# Mutating a nanobody against a bacterial four-helix bundle

A methionine, its flexible, sulfur-bearing side chain lying close to a tyrosine and a glutamate, marked the helical site studied here. The target was a bacterial four-helix bundle protein, and the binder a nanobody of 116 residues. All structures and binding effects were computed, and none should be taken as an experimental result.

Target sequence: MSEAKLDVIVKAINLMEYTMTITSNRKRYPVKHLTLVKRIQNRCMDIYEYLLDANRLKLDTSKSERQELQTKAISCCDKLSCYVELSMKLNLIGSDTVGYWQKQINDVKYMSIAWRSKDKER

Starting nanobody: EVQLVESGGGLVQAGGSLRLSCAASGSISSIYLTGWYRQAPGKQRVVVASISSTGITVYSNSVKGRFTISRDNAKNTVYLQMNSLKPEDTAVYYCWLILSSFKLYWGQGTQVTVSS

This is the structural model for those sequences.
């Protein structure tokens, strides 16, 4: 069994919980930034869903579709990272929050890259 | 609008078992994902297990093979069966629920203490 794919989905759930907590805080994200909040929340949900769907597909019969979903998850990580950086530039969150949030996003991203690379070897 | 109440925690010897329950009440719409976190003193919360609306389960590597998450839709209750408990499992365990509306709810937590 691939421990990497189990860890990445757990990490995606951790990222989703953190993202929902931060972006639901009205003092950090007032109503005028609701469009940004929705984009952020949708991206973390997409990451989780793409990885979950990739995990449900069998490698021997759906390798290409599985790799496509892993790639979409990686792309969503990059988009989410950009929105986190934008949040800092808008003075909505501080550098410590950015650092922690970006670390969680990067953990998911690089574990997804590793999972996709392992699938290519098989 | 949604309340989650955990029960089943307590003190147990290493190697023992506990079954946690999480009862959900209130205006429960479509559930996206539900599960359990744990938080040890001075540490951040970490996901232990989750179960989707279609029954798909995910476990952290530290508990896989020892813990089992399940649910009873008729009772709106989520369970965590914890076997082969270790001192490092000592934590406050919180159930959580994410609705399809992106609303996140947590319970108040139940203490699990595993002595050697």
């Amino acid at each position: 069994m691939s421990e990497a794919k189990l860890d990445v989905i757990v990490k995606a759930i951790n990222l989703m919980e953190y993202t929902m907590t931060i972006t639901s805080n009205r003092k950090r994200y007032p109503v005028k930034h609701l469009t940004l909040v929705k984009r952020i929340q949708n991206r973390c949900m997409d990451i989780y869903e793409y990885l979950l769907d990739a995990n449900r597909l069998k490698l021997d019969t759906s390798k290409s579709e599985r790799q496509e979903l892993q790639t979409k998850a990686i792309s969503c990580c990059d988009k989410l990272s950009c929105y986190v950086e934008l949040s800092m530039k808008l003075n909505l969150i501080g550098s410590d929050t950015v650092g922690y949030w970006q670390k969680q996003i990067n953990d998911v991203k690089y574990m997804s890259i590793a999972w996709r690379s392992k699938d290519k070897e098989r | 609008e949604v309340q989650l109440v955990e029960s089943g925690g307590g003190l147990v010897q290493a190697g023992g078992s506990l079954r946690l329950s999480c009862a959900a009440s209130g205006s429960i719409s479509s559930i996206y994902l539900t599960g359990w976190y744990r938080q040890a003193p001075g540490k951040q919360r970490v996901v232990v297990a989750s179960i989707s609306s279609t029954g798909i389960t995910v476990y952290s590597n530290s508990v896989k093979g020892r813990f089992t998450i399940s649910r009873d839709n008729a009772k709106n209750t989520v369970y965590l069966q914890m076997n082969s408990l270790k001192p490092e499992d000592t934590a406050v365990y919180y159930c959580w629920l994410i609705l399809s509306s992106f609303k996140l709810y947590w319970g108040q937590g139940t203490q699990v203490t595993v002595s050697s």

Numbering ran sequentially along each chain rather than by an antibody scheme. Each trial mutated the working design, the best nanobody up to that point, and was compared with it.

## 1. Y32H+F102N

The binder's Y32, in CDR1, lay against target M45, Y48 and E49 and hydrogen-bonded to E49, while F102, in CDR3, rested on target M20 and M45. With Y32H+F102N, predicted binding deteriorated. The variant could not be placed reliably, so its contacts were unknown. Smaller, more polar side chains may have covered the methionines poorly, but neither mutation could be blamed alone.

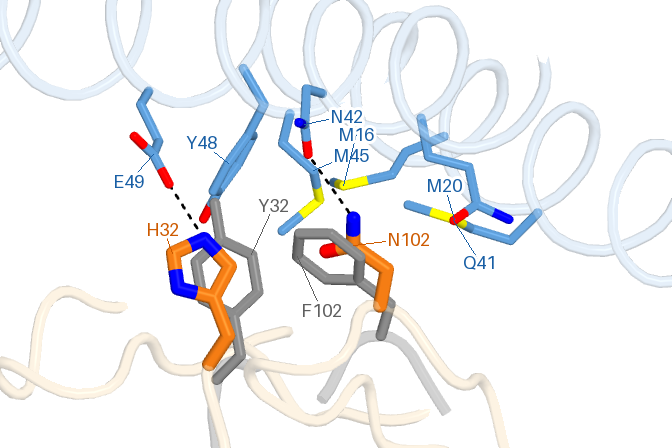
Y32H+F102N is shown near target M20, M45, Y48 and E49, with old side chains gray, new ones orange and target residues blue. These views use one predicted model apiece and draw its polar contacts as dashes; only those that persist from model to model count as bonds in the text.

## 2. S52A+I56N

In the binder's CDR2, S52 had no stable partner and I56 leaned on target R56. As a result of S52A+I56N, predicted affinity was neither gained nor lost. A52 grazed target Y48, and N56 grazed target L52 and R56, suggesting that this patch contributed little.

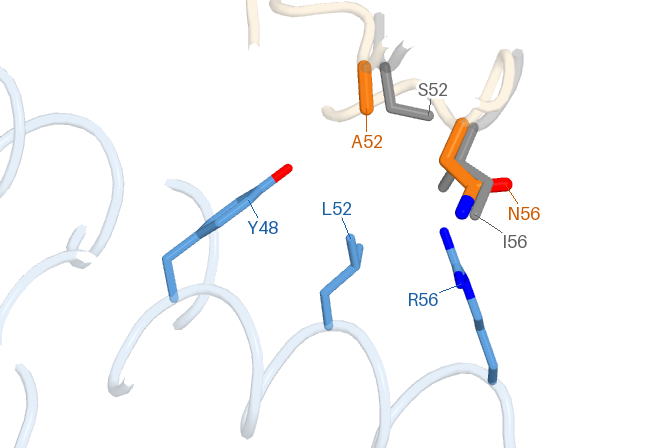
S52A+I56N is shown with target Y48, L52 and R56.

## 3. L104F

The binder's L104, in CDR3, only brushed target E17 and T21. Modelling L104F suggested essentially unchanged binding. The larger ring settled against target M20 and T21, and binder V47 reached target E17, but the added contact was not enough for the mutation to be kept.

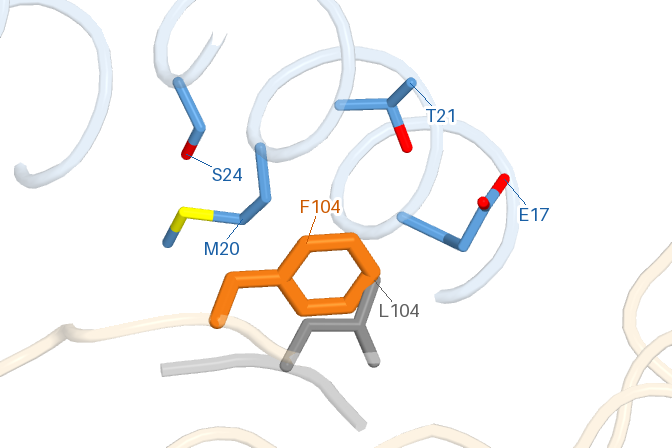
L104F is shown with target E17, M20, T21 and S24.

## 4. L33K

The binder's L33, in CDR1, sat against target Y48. For L33K, the prediction was weaker binding than the working design. No trustworthy pose emerged. A plausible cause was the cost of putting a charged amine into the largely nonpolar surroundings that leucine had occupied.

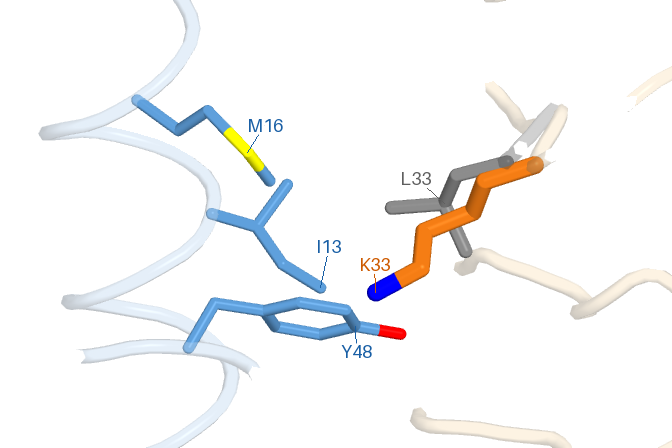
L33K, overlaid on the earlier design's pose, is shown with target I13, M16 and Y48.

## 5. Y32G+Y59W

Binder Y32 covered target M45, Y48 and E49, whereas Y59, in CDR2, skimmed target L6 and V10. Y32G+Y59W was expected to weaken binding. The placement was again uncertain. Glycine removed both the ring and its hydrogen-bonding hydroxyl, a likely cost, though the bulky tryptophan may also have mattered.

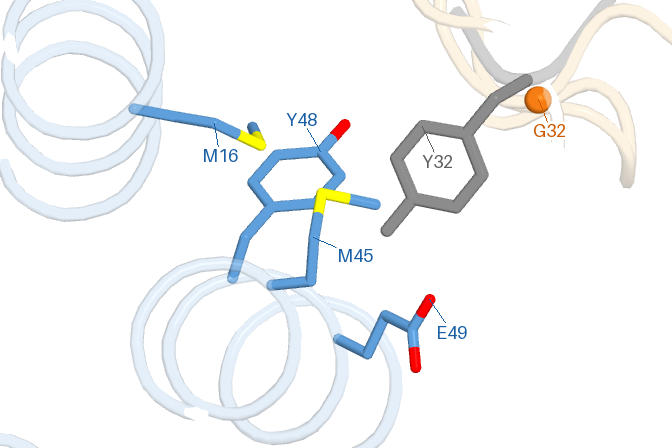
Y32G is shown with target M16, M45, Y48 and E49.

## 6. F102R+L104F

Both mutations lay in CDR3, where F102 contacted target M20 and M45, and L104 brushed target E17 and T21. By the model's reckoning, F102R+L104F was a far stronger binder, and it became the working design.

R102 stayed against target M45 and hydrogen-bonded to target N42, while F104 lay on target M20 and T21. In the binder's framework, R45 gained a hydrogen bond to target T21 and V47 reached target E17. Because L104F alone had been neutral, the gain probably required the arginine, alone or in partnership. Its long chain and polar tip suited a methionine bordered by an amide.

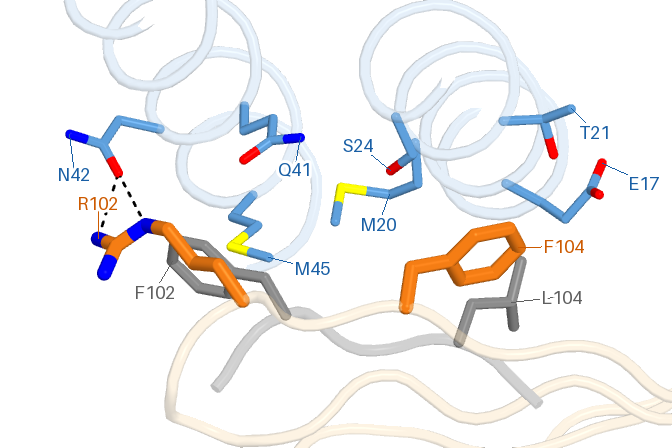
F102R+L104F is shown with target E17, M20, T21, N42 and M45.

## 7. S50D

The binder's S50, in CDR2, rested on target I13. With S50D, predicted binding deteriorated sharply. D50 still met I13, but binder V47 lost that contact and its backbone hydrogen bond to target N14, and binder R45 lost its salt bridge to target E17. New salt bridges from binder R102 to target D46 and E49 did not compensate. A carboxylate, costly to strip of water, probably fitted badly against isoleucine.

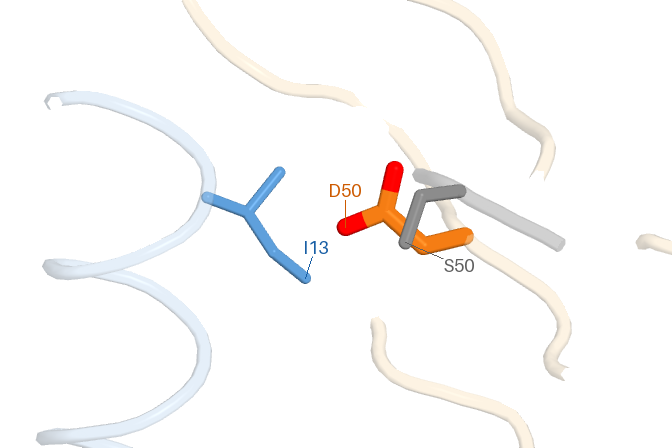
S50D is shown with target I13.

## 8. I56L

Binder I56 now lay against target L52 and R56. After I56L, computed affinity stayed about the same. The leucine only grazed target L52. Elsewhere, binder R102 formed salt bridges with target D46 and E49, while binder N61 lost its hydrogen bond to target D7. Position 56 again seemed tolerant, and isoleucine stayed.

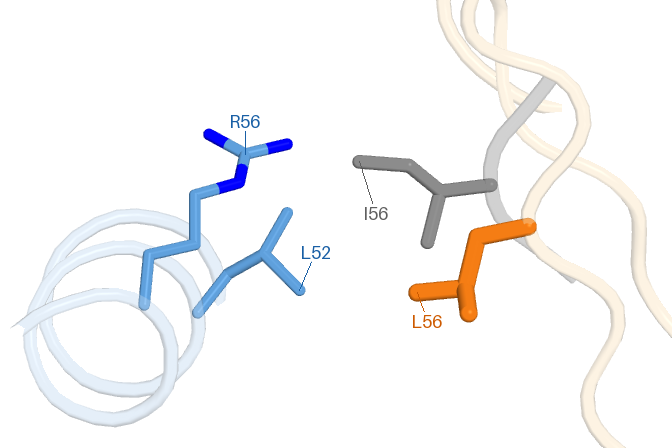
I56L is shown with target L52 and R56.

## 9. Y32H+S52G

Binder Y32 spanned target M45, Y48 and E49, and S52 lightly touched target Y48. Modelling Y32H+S52G suggested much poorer binding. H32 kept just a glancing contact with target E49, without the hydrogen bond, and G52 had no lasting partner. The shorter ring was the likelier cause, although glycine could also have loosened CDR2.

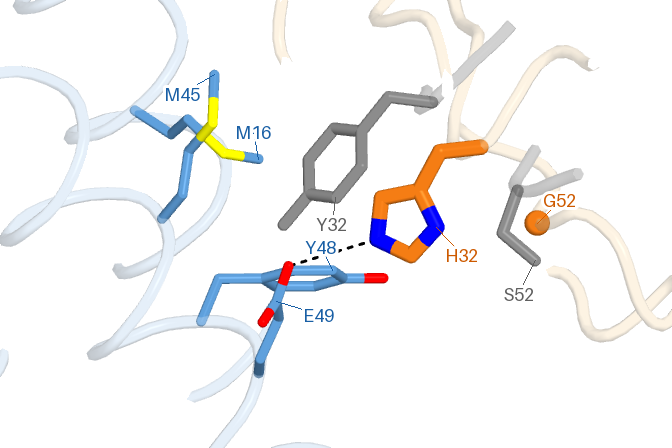
Y32H+S52G is shown with target M16, M45, Y48 and E49.

## 10. I31V

The binder's I31, in CDR1, made no persistent contact with the target. For I31V, the prediction was improved binding, and the mutation was carried forward. V31 made no such contact either, but binder L33 gained target M16, while binder I56 lost target R56. Direct contacts did not explain the gain; the smaller side chain may have let the loop settle differently.

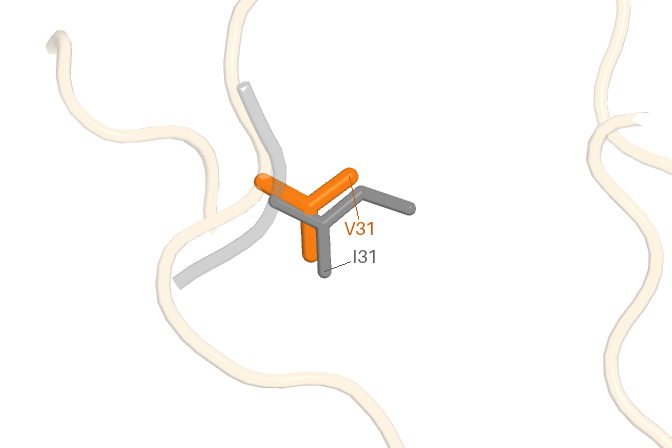
I31V is shown, with no target residue close enough to be drawn.

## 11. Y32W+F104L

Binder Y32 contacted target M45 and hydrogen-bonded to E49, and F104 covered target E17, M20 and T21. Y32W+F104L was expected to weaken binding greatly. W32 spread over target M16, M45, Y48 and E49 but lacked the hydrogen bond, and L104 kept only target M20. Binder R45 also lost its hydrogen bond to target T21. Either mutation could have been responsible.

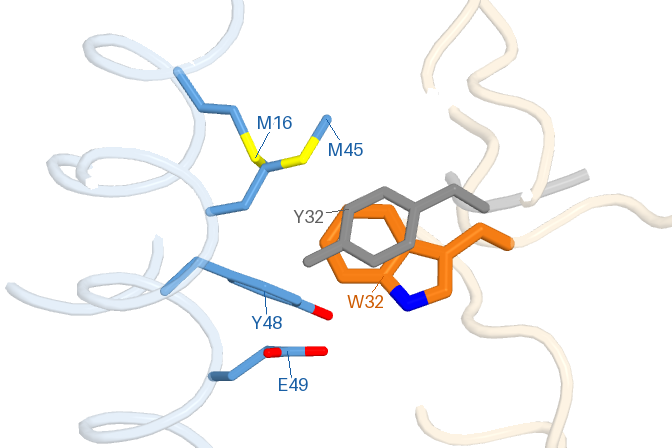
Y32W is shown with target M16, M45, Y48 and E49.

## 12. S53G+R102H

Binder S53, in CDR2, had no steady partner, while R102 lay on target M45 and hydrogen-bonded to N42. By the model's reckoning, S53G+R102H was a stronger binder, and both mutations entered the working design.

H102 nestled among target K38, Q41, N42 and M45, hydrogen-bonding to Q41 and N42, and binder Y32 gained target M16. The compact imidazole, able to donate and accept hydrogen bonds, seemed well matched to these amides. G53 had no steady contact, but an effect on loop shape could not be excluded.

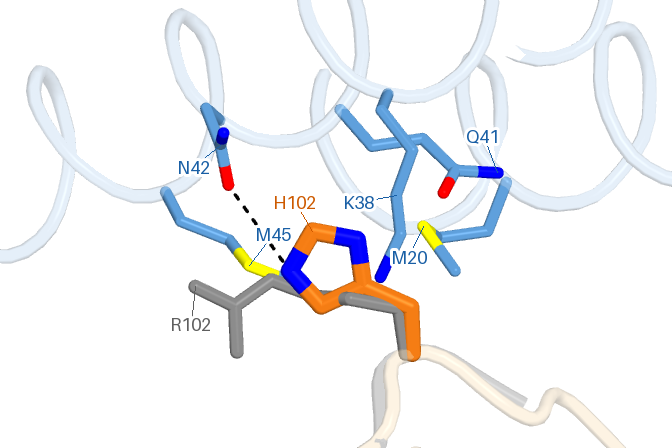
R102H is shown with target K38, Q41, N42 and M45.

## 13. Y32W+T57H

Binder Y32 now covered target M16, M45, Y48 and E49, still hydrogen-bonding to E49; T57, in CDR2, had no stable contact. With Y32W+T57H, predicted binding deteriorated. W32 met the same residues without the hydrogen bond, and H57 found no partner. Binder L33 lost target I13 and M16, suggesting that the larger ring had displaced its neighbour, though it was not tested alone.

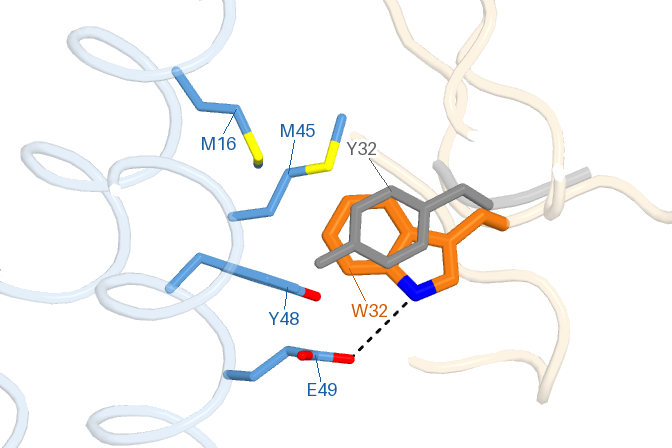
Y32W is shown beside target M16, M45, Y48 and E49.

## 14. G55K+S101G

Binder G55, in CDR2, made no lasting contact, and S101, in CDR3, skimmed target K38. G55K+S101G brought no clear gain or loss in predicted affinity and was not kept. K55 found no partner and G101 still skimmed target K38, consistent with both positions being peripheral.

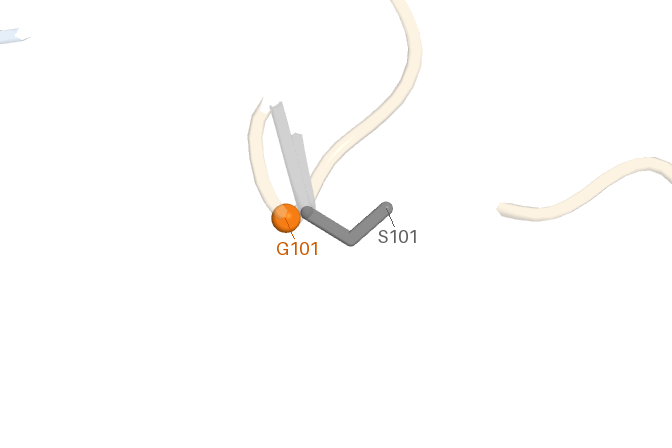
S101G is shown, with no target residue near enough to be drawn.

## 15. I98L+H102R

In CDR3, I98 rested on target M16 and M20, and H102 hydrogen-bonded to target Q41 and N42. Modelling I98L+H102R suggested poorer binding. L98 kept both methionines, whereas R102 held target N42 and M45 but gave up K38 and Q41. This supported histidine at position 102, although the leucine's different branching might have contributed.

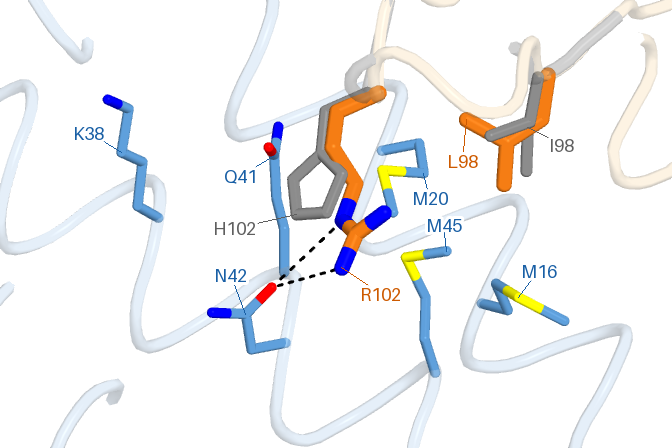
I98L+H102R is shown with target M16, M20, K38, Q41, N42 and M45.

## 16. Y59D+F104V

Binder Y59 grazed target V10, and F104 lay across target E17, M20 and T21. For Y59D+F104V, the prediction was weakened binding. D59 still grazed target V10, but V104 reached only target M20. Binder W106 gained a hydrogen bond to target E17 without making up the deficit. Valine was probably too short, though the new charge at position 59 may have added a cost.

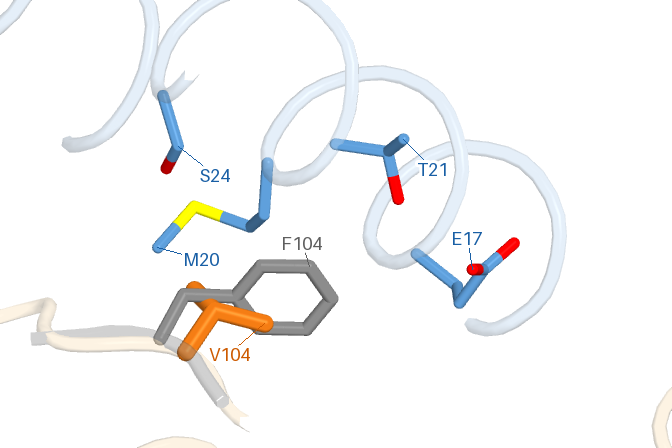
F104V is shown with target E17, M20, T21 and S24.

## 17. Y32W+H102Y

Binder Y32 hydrogen-bonded to target E49, and H102 to target Q41 and N42. Y32W+H102Y was expected to weaken binding severely. W32 kept the tyrosine's neighbours but not its hydrogen bond, and Y102 retained only target M45. Binder L33 also lost target I13 and M16. The larger rings apparently could not reproduce the polar contacts, though their separate costs were unresolved.

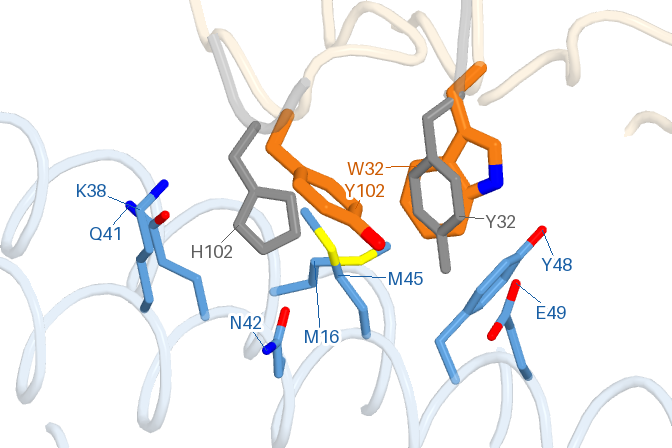
Y32W+H102Y is shown with target M16, K38, Q41, N42, M45, Y48 and E49.

## The final design

The best design came from trial 12 and differed from the start by I31V+S53G+F102H+L104F. It was predicted to bind far better than the starting nanobody, with a confidently modelled interface.

Final nanobody: EVQLVESGGGLVQAGGSLRLSCAASGSISSVYLTGWYRQAPGKQRVVVASISGTGITVYSNSVKGRFTISRDNAKNTVYLQMNSLKPEDTAVYYCWLILSSHKFYWGQGTQVTVSS

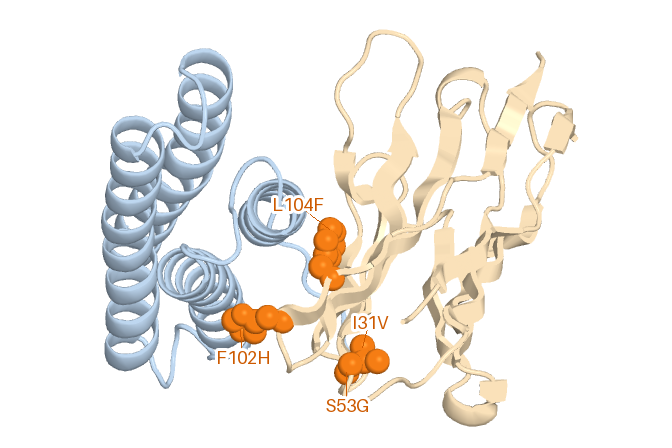
The final complex is shown with the target pale blue, the binder pale orange and the side chains that differ from the start as orange spheres.

## What the target wanted from a binder

The predictions favored nonpolar cover over target I13, M16, M20 and M45, bordered by well-placed hydrogen bonds. At binder position 32, tyrosine supplied both, covering the methionines 16 and 45 and bonding to target E49. Every variant replacing it fared worse, although each carried another mutation. At position 102, the preference appeared to be for a side chain that lay on target M45 while bonding to the nearby amides, with histidine ahead of arginine. Phenylalanine at 104, neutral when first introduced alone, spanned target E17, M20 and T21 as the smaller residues did not.

Binder L33 and I98 supplied aliphatic cover, and valine was favored at 31, apparently indirectly. The framework also carried the modelled interface: binder R45 paired with target E17, V47 met target I13 and N14, Q44 bonded to target Y100, and N61 to target D7. Binder positions 55, 56 and 101 tolerated the mutations tried.

The predictions argued against lysine at binder position 33, aspartate at 50, and ring changes at 32 or 102 that sacrificed hydrogen bonds. Extra bulk or new salt bridges were no guarantee of better predicted binding.